# Editing a minibinder against a DUF3299 protein

The target, a DUF3299 domain-containing protein from Cytophagales: MRVVLILFAWLLQSPFQGWETLSRLELVSGFDDFLGEETEVPVFSEELKGFEGEIVTIEGYVIPLQTSREGDFFVLSRFPYNNCFFCGNAGPETVAEIYTKDKVATEDSRVRVTGRLELNANDPLHLFFILSEARVTPLD

The starting binder, 65 residues long: EPINKKQAWKLPLAARIAYRLVHDPPDGKGLSRAEAEDFLRAFFRANGISERYIPLVADLVFNRQ

In silico complex, binder last:
Amino acid sequence: MRVVLILFAWLLQSPFQGWETLSRLELVSGFDDFLGEETEVPVFSEELKGFEGEIVTIEGYVIPLQTSREGDFFVLSRFPYNNCFFCGNAGPETVAEIYTKDKVATEDSRVRVTGRLELNANDPLHLFFILSEARVTPLD
Amino acid sequence: EPINKKQAWKLPLAARIAYRLVHDPPDGKGLSRAEAEDFLRAFFRANGISERYIPLVADLVFNRQ
Repeated sequence: MRVVLILFAWLLQSPFQGWETLSRLELVSGFDDFLGEETEVPVFSEELKGFEGEIVTIEGYVIPLQTSREGDFFVLSRFPYNNCFFCGNAGPETVAEIYTKDKVATEDSRVRVTGRLELNANDPLHLFFILSEARVTPLD
Repeated sequence: EPINKKQAWKLPLAARIAYRLVHDPPDGKGLSRAEAEDFLRAFFRANGISERYIPLVADLVFNRQ
């Protein structure tokens, strides 16, 4: 019976697949206590929640906003920046909030980020995905 | 009146950037409330977000500690 439990555990724990795993959420209508009105709120899948607190890796583009001068914070986008800042159909599942002591290049950089995943459904001061204590590697 | 649901997620983004500009600015000069509201106004206009949310976001930024 122990072999069966091991196989079952493997079936329940898919490897982290970067943005594909992060995108496994639904946006549902719900009351936003901060705004005092109906908005879209995230419901994270059980698979995604299984990675909270774990070290994960994603690759993406540094958003060209007030770049951190000393290893504090930046926003990582799944998609390349274009002339129309955030205009289009990209949603909240395509950006992540990164905290790192590493020096990070400006907007032209694509990077690999490895850090501890936190999920945020309800704090209006943070994005849905937060990677803390992150290491950042340029990708050209 | 209600916020466009496709734009609502950009409020946390604006708040997080404004928070950094107020409390941990790149040039060492934290924004005043008026300057933070000017940033928020520009951000909201570029993203089609109602300016009525500016005081709410500014309060969040200046009251969070």

The binder's three helices meet a site of strands and loops. The target offers hydrophobic patches at F34/L35, F85/F86 and P124/L125, along with acidic E37, D72, E97 and D123. All structures and binding effects here come from computation, not experiment.

Each design modifies the best so far, called the working design. Edited residues belong to the binder, and their contact partners to the target.

## 1. A8N+W9Y+Y19F+L56W

A8 rests on target T39, W9 on F86, G91, P92 and V95, Y19 on L125, and L56 on F34 and L35. What happens when all four change?

Predicted affinity decreases sharply, and the binder has no reliable placement. Tyrosine may fill tryptophan's space poorly, but no edit can be singled out.

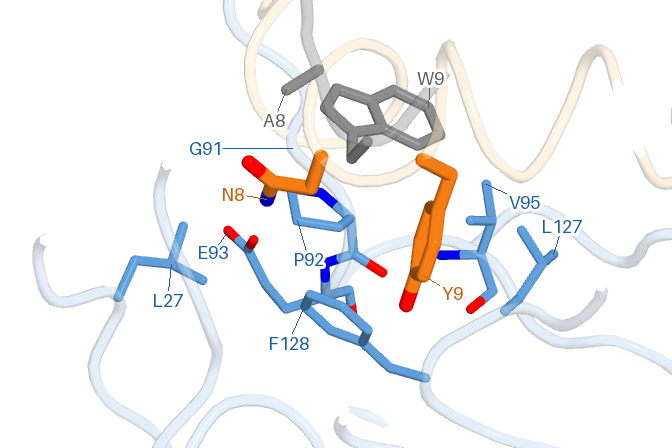
W9Y and A8N, overlaid on the earlier pose near target G91, P92 and V95, with old side chains gray, new ones orange and target residues blue. The close-ups each come from a single predicted structure, whose polar contacts are dashed; some don't hold up in repeat predictions, and the text doesn't count them.

## 2. A15Y+Y19I+R52K+L56Y

A15 grazes target P124 and L125, Y19 contacts L125, R52 forms a salt bridge with E37, and L56 meets F34 and L35. How do these replacements fare?

They are predicted to diminish binding greatly, leaving the pose uncertain. Lysine keeps the charge, but either new tyrosine could crowd a target loop.

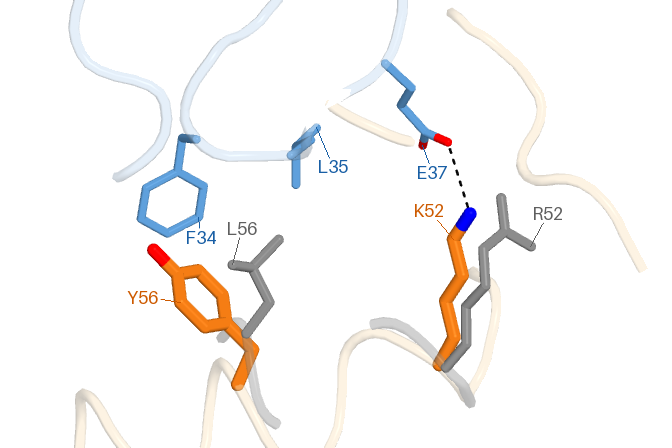
L56Y and R52K beside target F34, L35 and E37.

## 3. L13F

L13, in helix 1, lies against target V75 and F86. What does a larger hydrophobic side chain do here?

Predicted affinity decreases steeply, and no dependable pose emerges. The space may fit leucine but not a rigid ring.

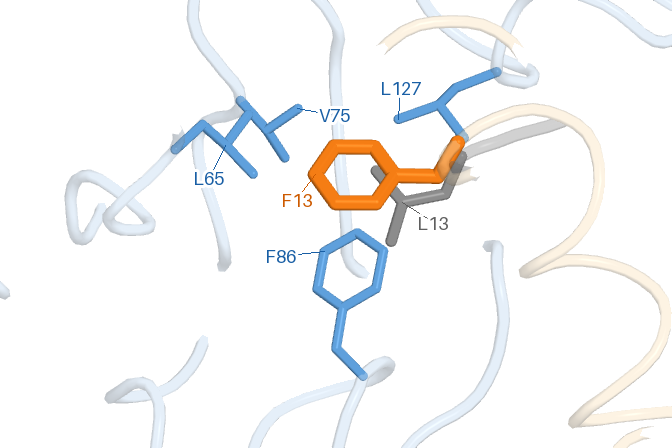
L13F among target L65, V75, F86 and L127.

## 4. L13F+R20Q+D27E+R52M

L13 touches target V75 and F86, R20 pairs with D72, R52 pairs with E37, and D27 has no steady partner. What follows from editing them together?

A large decrease in affinity is predicted, with no trustworthy pose. Removing two salt-bridging charges may hurt, although L13F alone already causes a large loss.

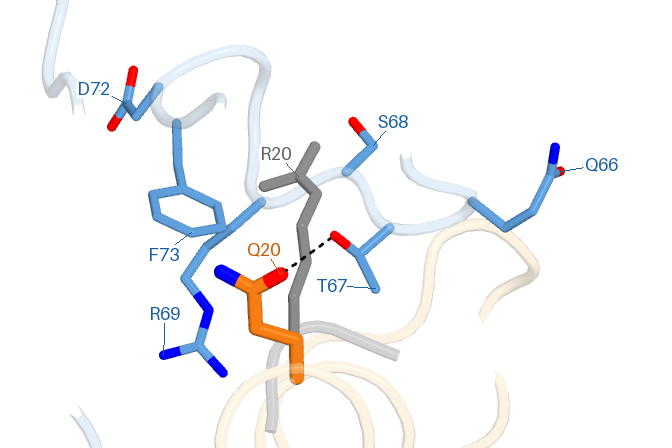
R20Q near target S68, D72 and F73.

## 5. R64E

Near the binder's C-terminus, R64 forms a salt bridge with target D123 and leans on L125. What does reversing its charge do?

The reversal is predicted to diminish binding severely, and the pose is unresolved. Glutamate probably repels target D123.

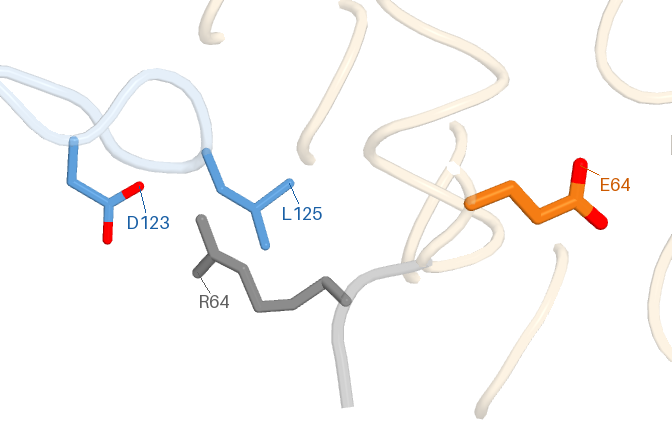
R64E, overlaid on the earlier pose beside target D123 and L125.

## 6. L60M

L60, in helix 3, nestles against target F34, P124 and L125. How does methionine compare?

Predicted affinity decreases greatly, with no reliable contacts to explain why. Both residues are hydrophobic, so leucine's branched shape may matter.

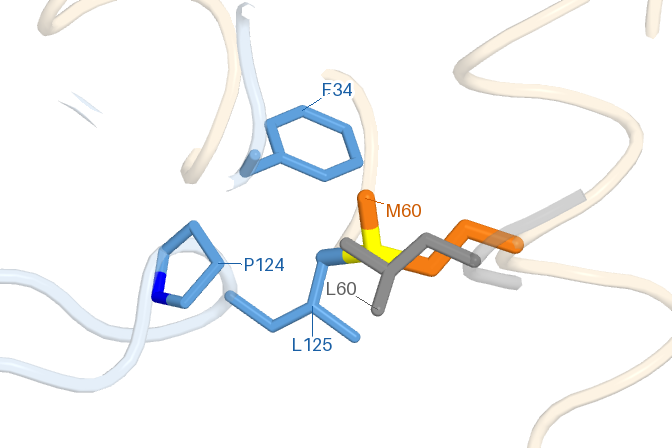
L60M against target F34, P124 and L125.

## 7. P12R

P12, in helix 1, only brushes the target loop from P124 to L127. What does arginine do in its place?

It is predicted to boost binding, and P12R enters the working design. R12 hydrogen-bonds to the backbone of target A121, D123 and H126 and lies against P124 and F128. Its long side chain, rich in hydrogen-bond donors, likely reaches carbonyls that proline cannot engage. Binder W9 also gains a hydrogen bond to the backbone of target A90.

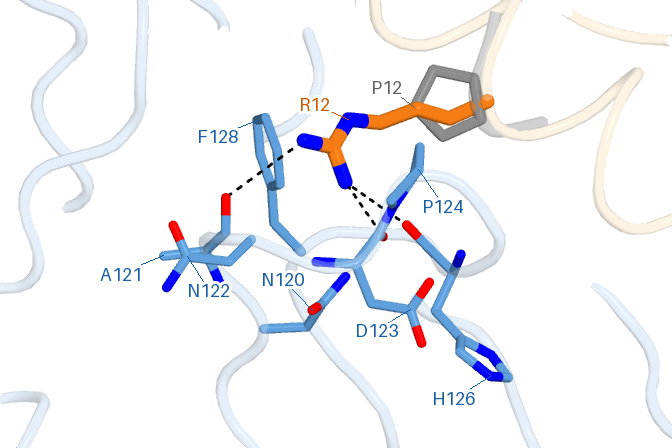
P12R beside target A121, D123, P124, H126 and F128.

## 8. L11V+F43N+N47F+L60E

L11 touches target L35, F43 and N47 in helix 2 meet F86, and L60 covers F34, P124 and L125. Which way does this combination go?

Predicted affinity decreases markedly. F47 still meets target F86, but N43 loses it, V11 scarcely reaches L35, and E60 loses P124. Thinner packing and a charge on a hydrophobic patch may share the blame.

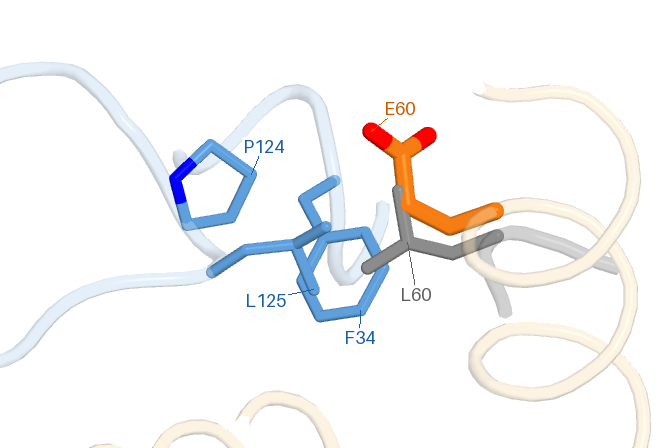
L60E near target F34, P124 and L125.

## 9. I3P+R20V+A36V+R64Y

I3 now skims target L35, E37 and T39, A36 has no steady contact, and R20 and R64 pair with D72 and D123, respectively. What comes of these edits?

Together they are predicted to diminish binding greatly. P3 engages target L35 and the T39 backbone, V20 touches F73, and Y64 touches L125. Both salt bridges disappear, which plausibly outweighs any added contact.

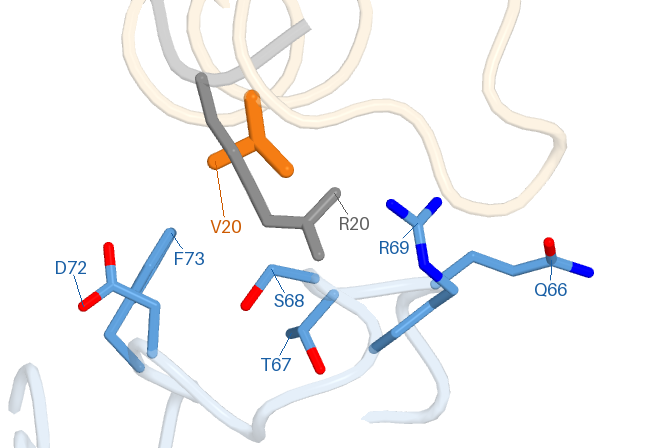
R20V near target T67, R69, D72 and F73.

## 10. I17Q

I17, in helix 1, sits against target L65. What if it becomes polar?

A steep decrease in predicted affinity follows. Q17 hardly reaches target L65, and binder L21 loses its contact with target T67. An amide seems a poor partner for this hydrophobic spot.

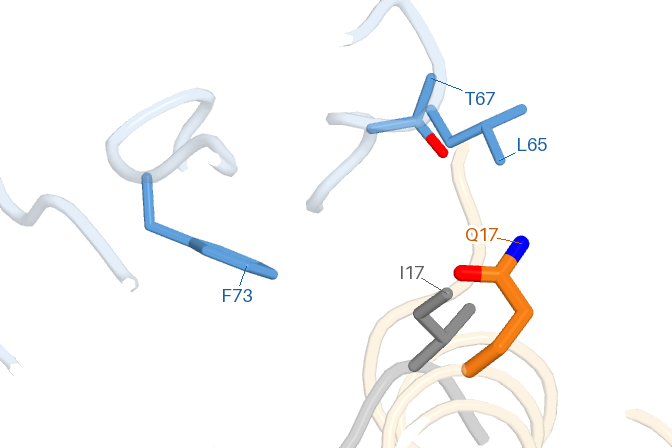
I17Q beside target L65, T67 and F73.

## 11. L13Y

In the working design, L13 contacts target F85 and F86. How does tyrosine fare beside these rings?

It is predicted to diminish binding substantially. Y13 meets target L65 and F86, while binder W9 loses target V95 and its hydrogen bond to A90. As with phenylalanine, the ring may be too bulky, displacing neighboring contacts.

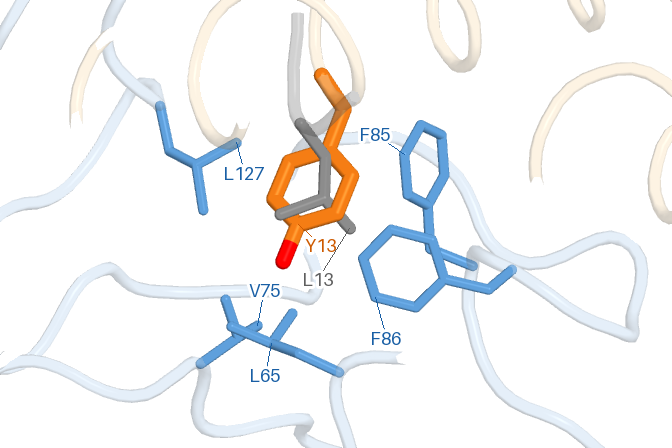
L13Y among target L65, F85 and F86.

## 12. R16W+L21N+N47W+R52H

R16 forms a salt bridge with target E97 and a hydrogen bond with Y99, L21 touches T67, N47 touches F86, and R52 pairs with E37. What is the net effect of replacing them?

Predicted affinity decreases sharply. W16 hydrogen-bonds to target E97 and Y99, and W47 keeps F86, but N21 makes only glancing contact and H52 nothing steady. The two lost salt bridges are plausible causes, though neither is isolated.

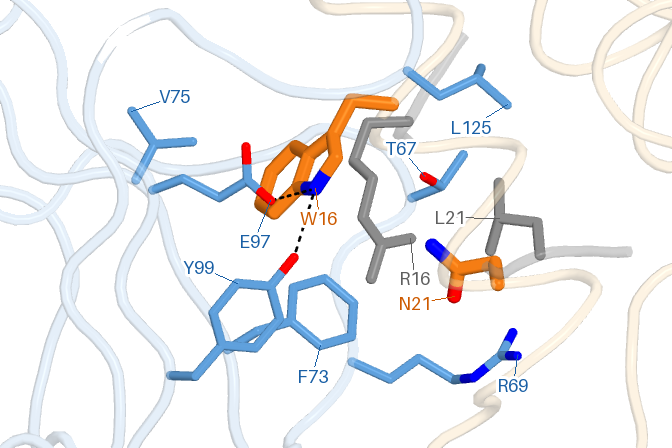
R16W and L21N near target T67, F73, E97 and Y99.

## 13. R12V

R12 hydrogen-bonds to the target backbone at A121, D123 and H126 and rests on P124 and F128. What happens with valine?

The edit is predicted to diminish binding greatly. V12 touches target P124 and H126, but its side chain cannot hydrogen-bond. Together with the proline comparison, this suggests that arginine's value lies in those bonds.

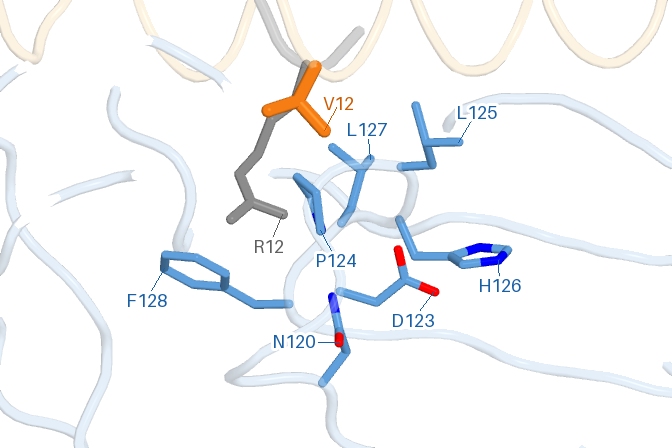
R12V beside target D123, P124, H126 and F128.

## 14. D24N

D24, in a binder loop, just grazes target R69. Does removing its charge matter?

Predicted affinity is essentially unchanged, and the working design keeps D24. N24 has no steady partner, consistent with a peripheral position.

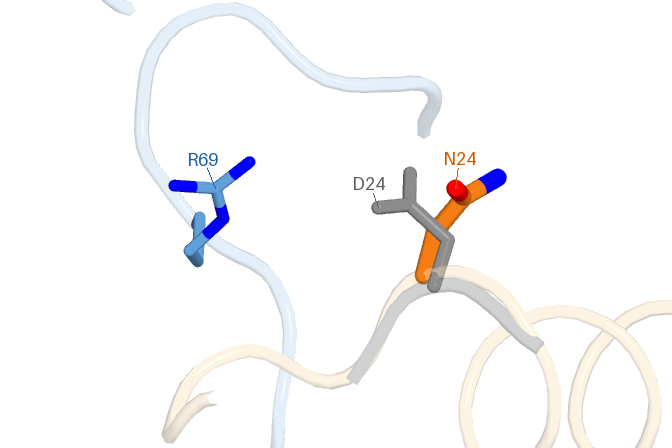
D24N near target R69.

## 15. L11Y

L11, in helix 1, rests on target L35. What does tyrosine do here?

Predicted affinity increases, and L11Y is carried forward. Y11 spreads across target D32, F34, L35 and P124 and hydrogen-bonds to D32. The ring apparently has room to link two hydrophobic patches while its hydroxyl finds a polar partner.

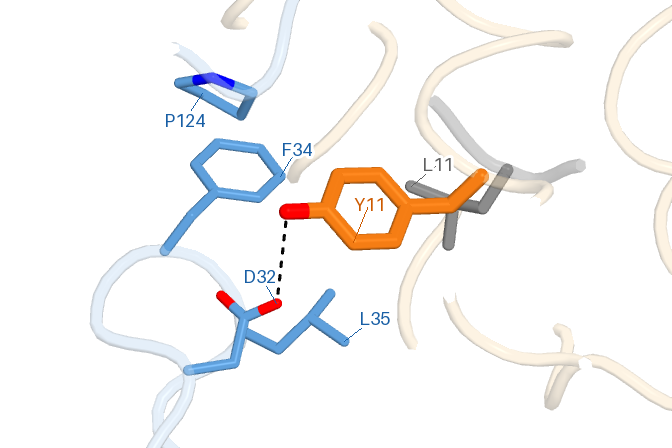
L11Y among target D32, F34, L35 and P124.

## 16. D24N+A42D+S50P+Y53N

D24 now lies near the like-charged target D72, A42 and S50 lack steady contacts, and Y53 touches L35 and hydrogen-bonds to E37. How does this set fare?

It is predicted to boost binding, and all four edits join the working design. N53 keeps both target partners, N24 only brushes D72, and D42 and P50 stay off the interface. Binder K5 and N47 gain hydrogen bonds to the target backbone at E40 and F86, respectively. Reduced repulsion or a stiffer loop before helix 3 may help, but the credit cannot be assigned, and D24N alone is neutral in design 14.

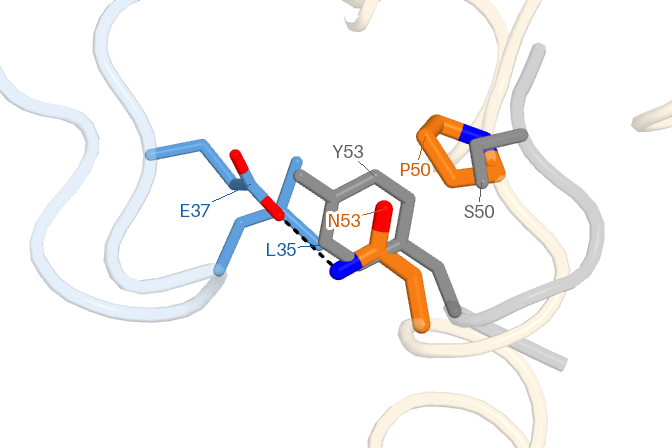
Y53N and S50P with target L35 and E37.

## 17. A8R+K10G+A15G+R64P

A8 contacts target T39, K10 hydrogen-bonds to the F86 and G88 backbone, A15 skims P124 and L125, and R64 pairs with D123. What results from changing all four?

Predicted affinity decreases greatly, and the binder shifts position. R8, G10 and G15 make only faint contact, and P64 has no steady partner. Lost polar contacts probably contribute, and two glycines may loosen helix 1.

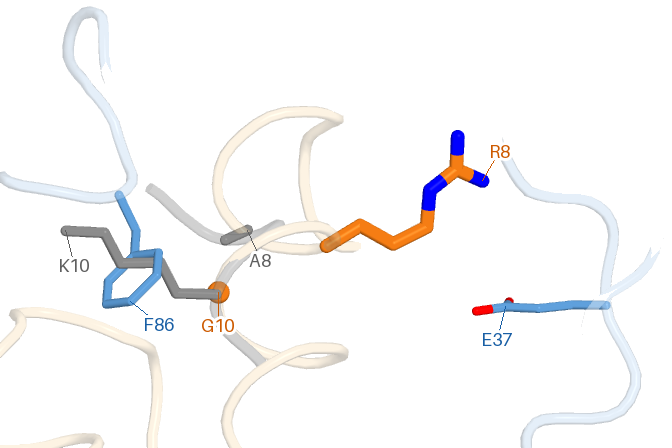
K10G and A8R near target E37 and F86, with the old binder overlaid on the new pose.

## 18. A8V+Y11R+N24R+L60T

A8 meets target T39, Y11 spans D32, F34, L35 and P124, N24 grazes D72, and L60 covers F34, P124 and L125. Where do these edits lead?

They are predicted to diminish binding severely. R11 gains a salt bridge with target E37 but keeps only L35 of tyrosine's partners. T60 loses target P124, V8 scarcely meets T39, and R24 has no steady contact. The lost packing may outweigh the new charge pair.

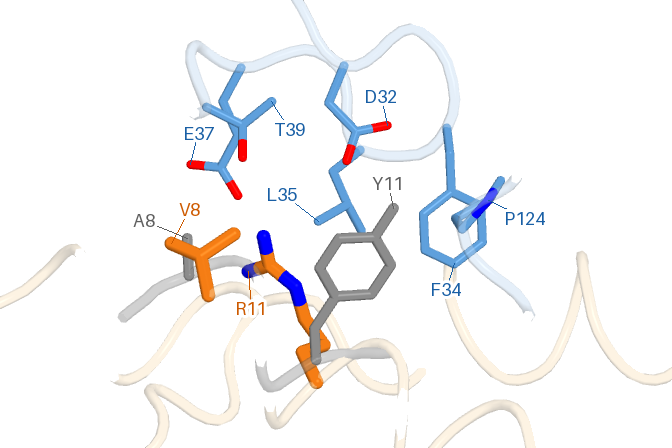
Y11R and A8V near target D32, L35, E37 and T39.

## What this target wants from a binder

Design 16 is the best overall, carrying L11Y+P12R+D24N+A42D+S50P+Y53N. Its interface is confidently modelled, and its predicted affinity is far above that of the start.

Its sequence: EPINKKQAWKYRLAARIAYRLVHNPPDGKGLSRAEAEDFLRDFFRANGIPERNIPLVADLVFNRQ

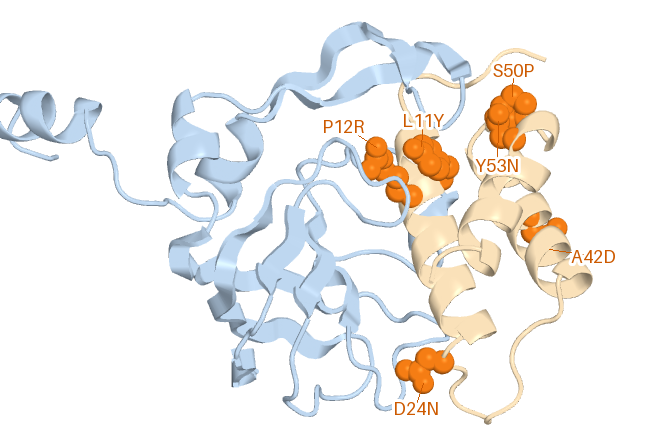
The whole final complex, with the target pale blue, the binder pale orange and side chains that differ from the start as orange spheres.

The predictions favor an interface carried by binder helix 1. Single edits support tyrosine at 11 to combine packing with a hydrogen bond, arginine at 12 to engage the target's loop backbone, and branched hydrophobic side chains at 13 and 17. Beyond that helix, they support leucine at 60 and arginine at 64, facing target D123.

Combined edits suggest, less firmly, keeping binder W9, F43 and L56 for packing, K10 for hydrogen bonds to the target backbone, and R16, R20 and R52 opposite the target's acids. Binder positions 24, 42, 50 and 53 appear more tolerant.

The predictions disfavor aromatic rings at binder position 13, valine at 12, glutamine at 17, a negative charge at 64, and even the mild change to methionine at 60.